User: What chemical problem does a binder face on the LytR/AlgR family response regulator transcription factor from Shouchella?

The target sequence is: MKIHVSKNRLFVIKRNQMVVISLNELLYIERIGSRSLIQTCTRMVEVNLSLKQISETLPNNFVRSHKSFIINKERIIEINTLNTNTVECVFEGDKSALLTKNNVDILFS

The starting nanobody, numbered sequentially rather than by an antibody scheme, is: DVQLQASGGGSVQAGGSLRLSCVASQNIERFRLLGWYRQVPGSQRERVALILADETDYAGSVEGRFTISRDNAKNSIYLQMNNLKPEDSAVYYCRARYGSTYWGQGTQVTVSS

Predicted complex (target, then binder):
């Protein structure tokens, strides 16, 4: 499985298909076990790539917010404290991702 | 799609204890966020207790009295509530997050003086 970014689209290239994801609609990517879940406004796409591999292909508005998340900082609606070390970034559709407080400054740069 | 079934609510006198249970329709081992929230009529749902990865966190009003736990073999989340007070009366909702957030249907806790 390979990924490629071109013209504001993420191409997920599988053996028998290619999944095309608009980067504008991509909210966050979450690592769960050995897989990564790419969450958009309307769908969730599984890939067997690490967050590091995916992050290397993405433009600067996608940031590693947590060991288990890459977020699209341009799509955050609100940020809520969960505990002393972690905040929750809320996206449309009651979707959310995690941000380590040590990384909160990346949202402002 | 994950379904959560909350139970264990009821009526107790102040100083009493209750244990809430929440059973998930699938394995919860991979869930990064599990929690209990509560709501009184006319107010927003408020956080009570969380398991976030392997750490736990509590609202200040319940710290030292409530304990959240999980049992992955039973696909269950628990809230042990000790030394209950009338202000703990609410509907308690379990929450689990796996890609999306899922909520239980709620269980009523009523604490009388």
């Amino acid at each position: 499985m390979k990924i490629h970014v071109s013209k504001n689209r993420l191409f997920v290239i599988k053996r028998n298909q290619m999944v095309v994801i608009s980067l504008n609609e991509l909210l966050y990517i979450e690592r769960i076990g050995s897989r990564s879940l790419i969450q958009t406004c309307t769908r969730m796409v599984e890939v067997n790539l690490s967050l590091k591999q995916i992050s290397e292909t993405l433009p600067n508005n996608f940031v590693r917010s947590h060991k288990s998340f890459i977020i699209n900082k341009e799509r955050i609606i609100e940020i809520n404290t969960l505990n002393t070390n972690t905040v929750e970034c809320v996206f449309e559709g009651d979707k959310s991702a995690l941000l380590t407080k040590n990384n909160v400054d990346i949202l402002f740069s | 799609d994950v379904q959560l079934q909350a139970s264990g609510g009821g009526s107790v006198q102040a100083g009493g204890s209750l244990r809430l249970s929440c059973v998930a329709s699938q394995n919860i081992e991979r869930f990064r966020l599990l929690g209990w929230y509560r709501q009184v009529p006319g107010s927003q749902r408020e956080r009570v207790a969380l398991i976030l990865a392997d750490e736990t966190d509590y609202a200040g009003s319940v710290e030292g009295r409530f304990t959240i736990s999980r049992d992955n073999a039973k696909n269950s989340i628990y809230l042990q509530m000790n030394n209950l007070k009338p202000e703990d009366s609410a509907v308690y909702y379990c929450r689990a997050r796996y890609g999306s957030t899922y909520w239980g249907q709620g269980t009523q806790v009523t604490v009388s003086s």

Advisor: The site is mostly β-strand, with hydrophobic side chains interspersed among charged and polar ones. A binder has to cover the greasy parts while offering partners to the polar groups it takes out of water. Every structure and outcome discussed here is computed rather than measured.

User: What does L52V in CDR2 do?

Advisor: Predicted affinity stays about level. Valine is a shorter hydrophobe, but neither design docks convincingly, so there are no contacts to compare. The starting nanobody remains the parent, the best design so far.

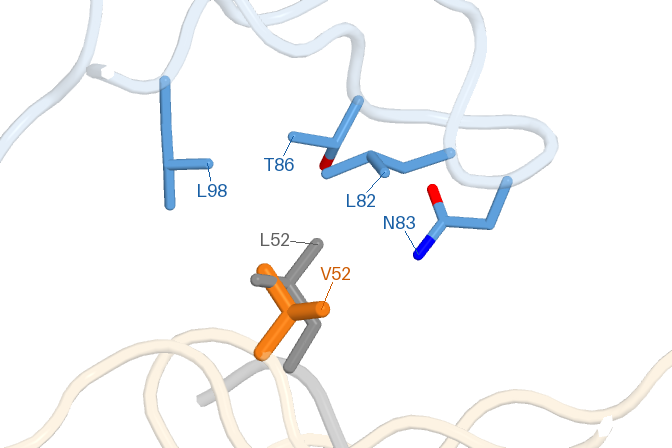
L52V near target Leu82, Thr86 and Leu98, with the old side chain gray, the new one orange and target residues blue. Throughout, dashed lines are the polar contacts of just the one model drawn; the text counts only contacts that most of the models share.

User: And R97G in CDR3?

Advisor: It comes out behind in the prediction. Glycine removes a positive charge and loosens the backbone, but without a reliable pose the cause stays open.

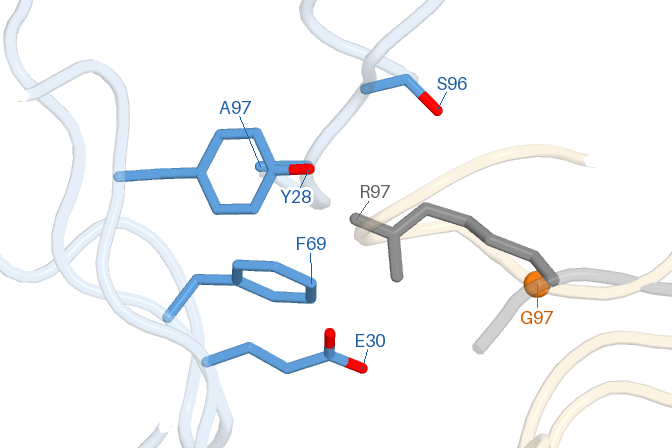
R97G with target Glu30, Phe69 and Ser96.

User: What about R97Y?

Advisor: This variant also underperforms in silico, and its placement is uncertain. Since both a tiny and a bulky neutral residue fall short, arginine's charge may matter.

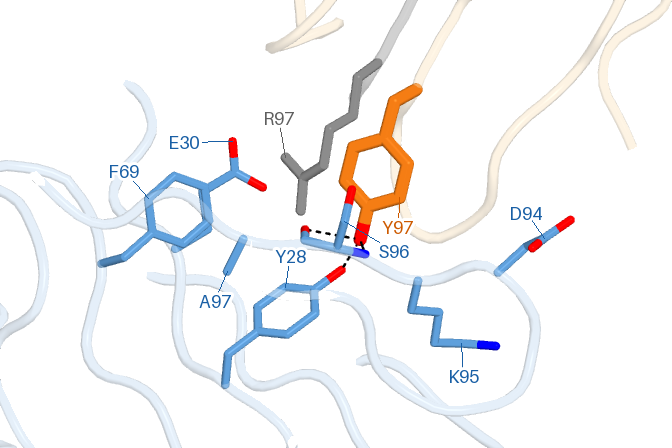
R97Y with target Tyr28, Glu30 and Phe69.

User: How does D57W+R97Y+G99Y fare?

Advisor: It roughly ties with the parent in the prediction, which leaves the parent in place. The other two aromatics may offset the cost of R97Y, but no dependable pose shows how.

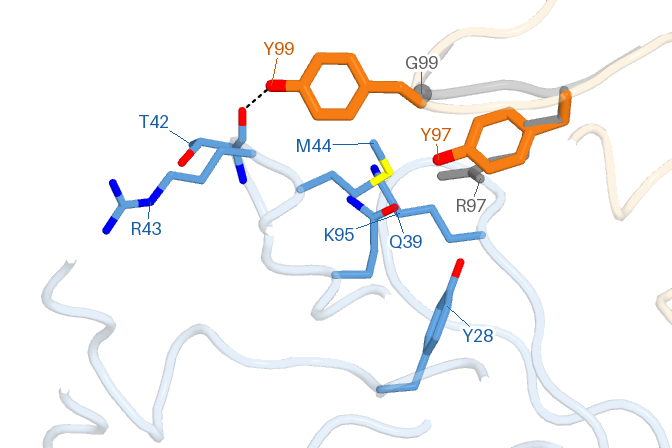
R97Y+G99Y near target Tyr28, Gln39 and Met44, with the old binder laid onto the new pose.

User: What happens with E55N in CDR2?

Advisor: Predicted affinity falls. An acid becomes a shorter, neutral amide, and the docking is too uncertain to explain the loss.

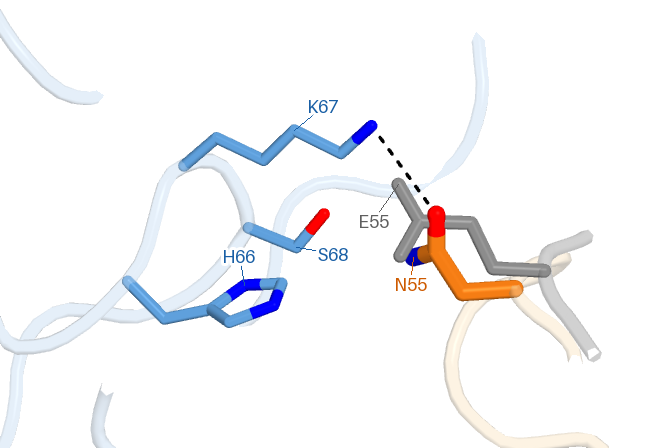
E55N near target His66, Lys67 and Ser68, with the old binder laid onto the new pose.

User: And R30S+L52S+E55D?

Advisor: It is expected to be a weaker binder. Side chains shrink in CDR1 and CDR2, but the pose remains unsettled and no single mutation can be blamed.

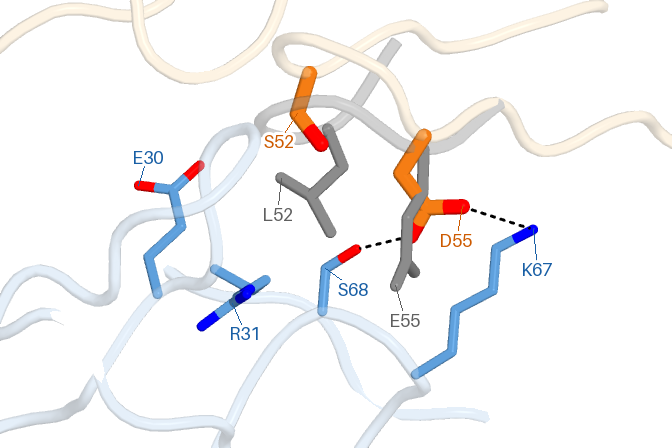
L52S+E55D near target Glu30, Arg31 and Lys67, with the old binder laid onto the new pose.

User: What does L52Y do?

Advisor: It comes out behind in the prediction, again without a trustworthy pose. Neither a smaller hydrophobe nor a larger aromatic improves on the binder's Leu52.

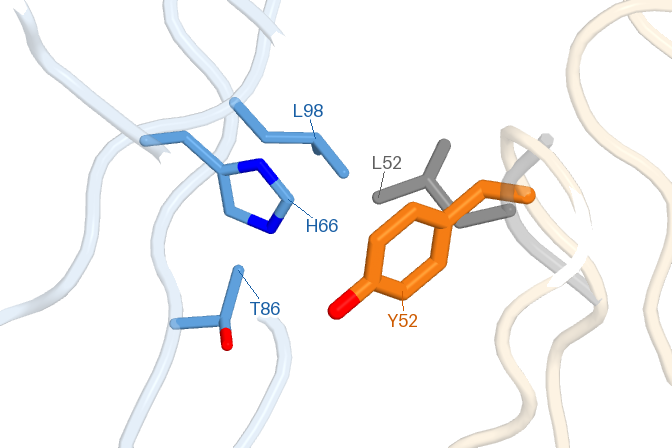
L52Y near target His66, Thr86 and Leu98, with the old binder laid onto the new pose.

User: What about L50I in CDR2?

Advisor: Predicted affinity rises, and this variant becomes the parent. The nanobody now takes a well-defined pose, with its Ile50 resting against target Leu82. Isoleucine is the same size as leucine but branches closer to the backbone, so the gain plausibly comes from a better fit between hydrophobic shapes.

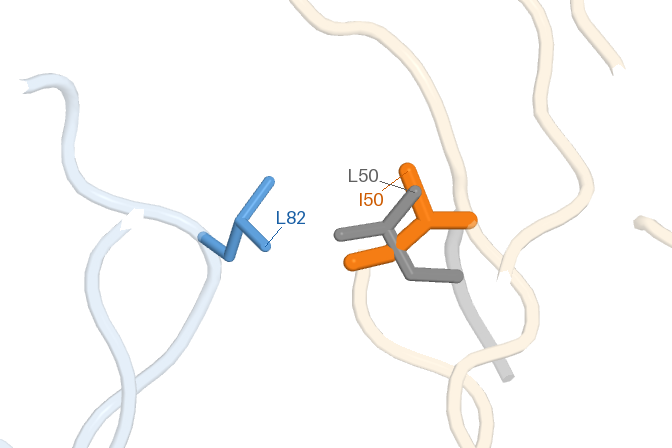
L50I with target Leu82.

User: How does Y98D in CDR3 fare?

Advisor: The prediction is about even, so the parent keeps Tyr98. Its ring lies against target Ile32, whereas aspartate only grazes target Glu30 and Ile32. That packing apparently contributes little.

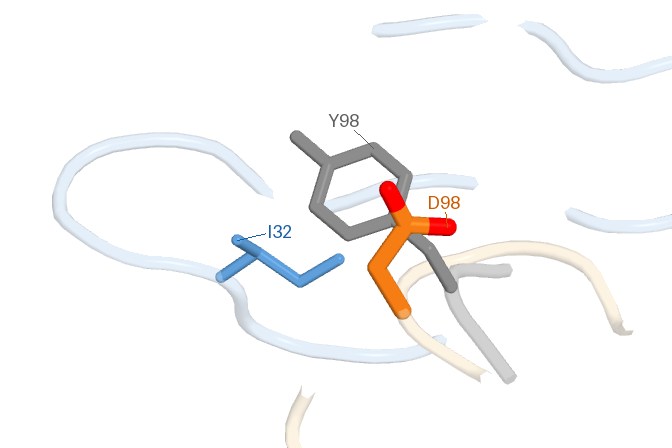
Y98D with target Ile32.

User: And T101N, in the same loop?

Advisor: It outperforms the parent in silico and is carried forward. Binder Thr101 only brushes target Asp94 and Ser96, while Asn101 hydrogen-bonds to the Asp94 backbone. Binder Trp103 also gains a hydrogen bond to that aspartate. The amide's longer reach probably turns a loose contact into a directed one.

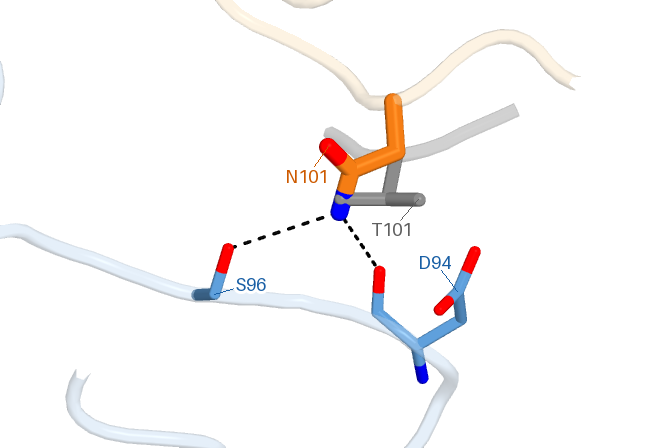
T101N with target Asp94 and Ser96.

User: What happens with R32Q+R97K+N101I?

Advisor: Predicted affinity falls. In the parent, Arg32 of CDR1 forms a salt bridge with target Glu30, hydrogen-bonds to target Ser68 and the Arg31 backbone, and leans on target Phe69 and Leu98. Glutamine only touches and hydrogen-bonds to Glu30.

Binder Lys97 preserves what Arg97 does on the target: the salt bridge to Glu30, the packing against Phe69 and the bond to the Ser96 backbone. Binder Ile101 sits against target Asp94 and Ser96 and bonds to Asp94 backbone to backbone.

Elsewhere, binder Gly99 gains a backbone hydrogen bond to target Tyr28, but binder Arg95 and Trp103 lose their bonds to target Ser96 and Asp94, respectively. The thinner polar network may explain the result, though the mutations' effects cannot be separated.

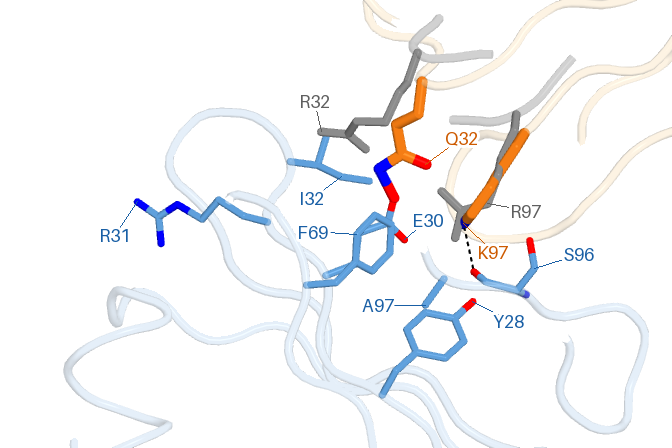
R32Q+R97K with target Glu30, Phe69 and Ser96.

User: What about R32T+I50Y+R97W?

Advisor: It comes out far behind in the prediction, and the defined pose disappears. Both arginines that pair with target Glu30 are gone, and a bulky ring replaces the isoleucine beside target Leu82. Lost charge pairing, crowding or both could be responsible.

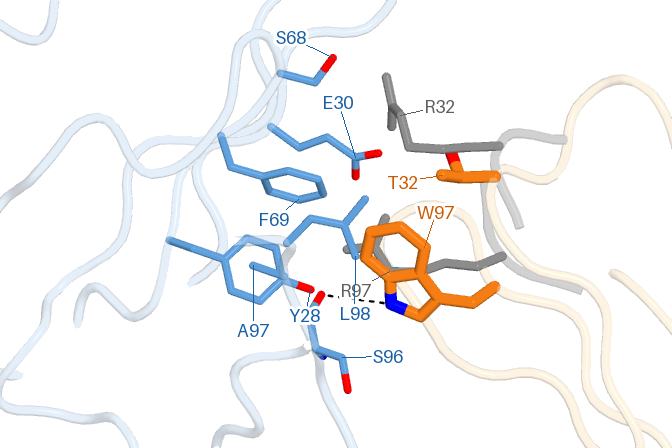
R32T+R97W with target Glu30, Ser68 and Phe69.

User: What does R32N do alone?

Advisor: Predicted affinity is essentially unchanged, and the parent stays. Asparagine replaces the arginine's broad contacts with a hydrogen bond to target Glu30. Meanwhile binder Leu52 settles against target Leu98, and binder Arg97 adds a hydrogen bond to target Ser96. These gains may compensate, or binder Arg32 may matter less than its contacts suggest.

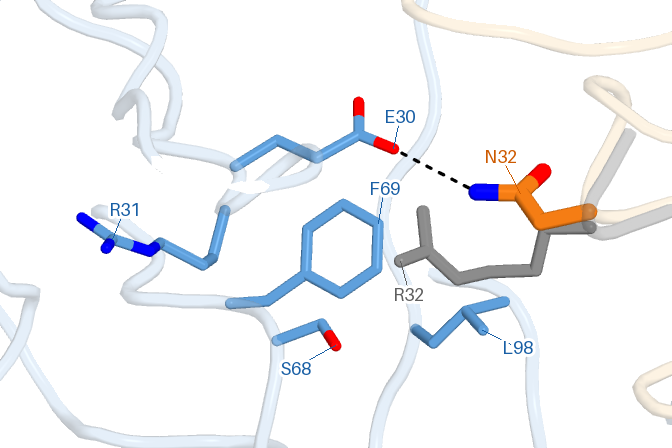
R32N with target Glu30, Ser68, Phe69 and Leu98.

User: And N101K?

Advisor: This variant is expected to be a much weaker binder. The parent's Asn101 bonds to the backbone of target Asp94, but with lysine no reliable pose remains. A positive charge near an aspartate looks attractive, yet the long, charged chain may not fit where the more compact threonine, asparagine and isoleucine are accommodated.

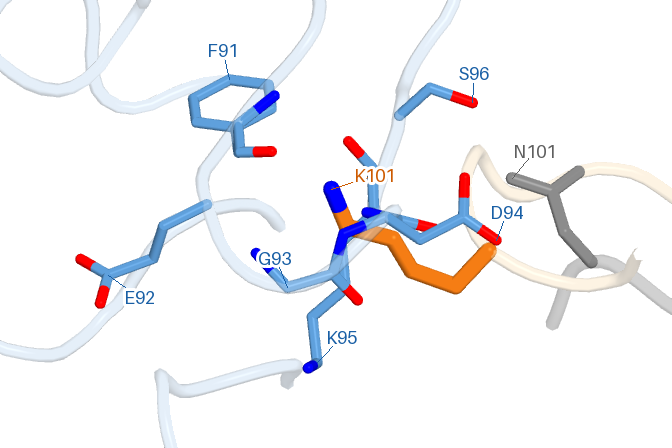
N101K near target Asp94, Lys95 and Ser96, with the variant laid onto the earlier design's pose.

User: How does S100I in CDR3 fare?

Advisor: It comes out ahead in the prediction and becomes the parent. Binder Ser100 has no lasting contact, whereas Ile100 lies against target Lys95, whose long hydrocarbon stem can suit a hydrophobic neighbour. Binder Gly99 also gains a backbone hydrogen bond to target Tyr28.

Binder Arg32, however, loses its salt bridge to target Glu30, its bond to target Arg31 and its packing against target Phe69, and sits near the like charge of target Lys67. The CDR3 gains seem to outweigh this, another sign that Arg32 is dispensable.

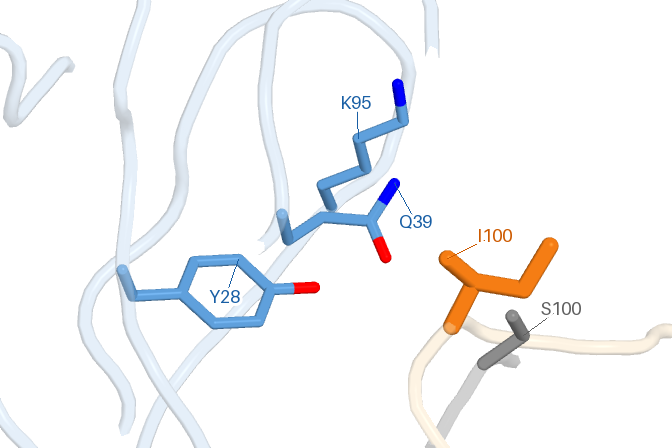
S100I with target Tyr28, Gln39 and Lys95.

User: What happens with A53G+D57S+R95K?

Advisor: Predicted affinity rises, and all three mutations are kept. In CDR2, binder position 53 makes no steady contact as either alanine or glycine. Binder Ser57 retains the aspartate's packing against target Asn83 and adds a hydrogen bond to the backbone of target Leu82. A hydroxyl can donate such a bond, which a carboxylate cannot.

In CDR3, binder Lys95 keeps the salt bridge to target Glu88 but gives up arginine's bond to target Ser96. Binder Asn101 now bonds to target Asp94 backbone to backbone, and binder Trp103 loses its bond to that residue. The new serine bond is a plausible source of the gain, but no variant isolates it.

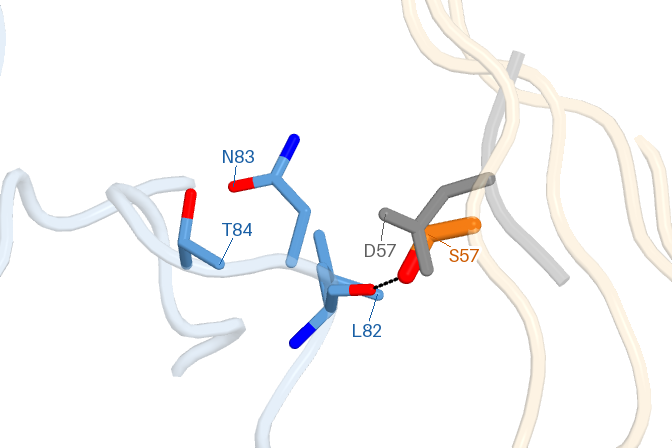
D57S with target Leu82, Asn83 and Thr84.

User: Which design is best overall?

Advisor: The one carrying L50I+A53G+D57S+R95K+S100I+T101N. It far outperforms the starting nanobody in silico and has a confidently predicted interface.

Its sequence is: DVQLQASGGGSVQAGGSLRLSCVASQNIERFRLLGWYRQVPGSQRERVAIILGDETSYAGSVEGRFTISRDNAKNSIYLQMNNLKPEDSAVYYCKARYGINYWGQGTQVTVSS

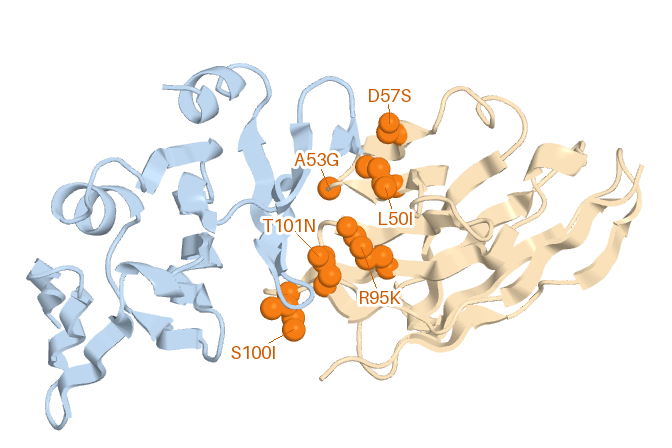
The whole final complex, with the target pale blue, the binder pale orange and side chains that differ from the start as orange spheres.

User: What does this target want from a binder?

Advisor: The predictions favor a snug hydrophobic fit around target Leu82, supplied by binder Ile50 together with Leu33 and framework Arg47. Nearby, binder Leu52 covers target Thr86, and the small, polar binder Ser57 bonds to the target backbone.

In CDR3 they favor positive side chains at binder positions 95 and 97, paired with target Glu88 and Glu30, respectively. Position 100 suits a hydrophobe against target Lys95, and position 101 a compact amide beside target Asp94 and Ser96, while the backbone of binder Gly99 bonds to target Tyr28. Binder positions 32 and 98 look more forgiving, tolerating asparagine and aspartate, respectively.

The predictions disfavor lysine at binder position 101, removing the charge at 97 and, with no firm pose to say why, tyrosine at 52 or asparagine at 55. None of the variants that add aromatic bulk comes out ahead, so modest changes in shape and hydrogen bonding look more promising on this surface.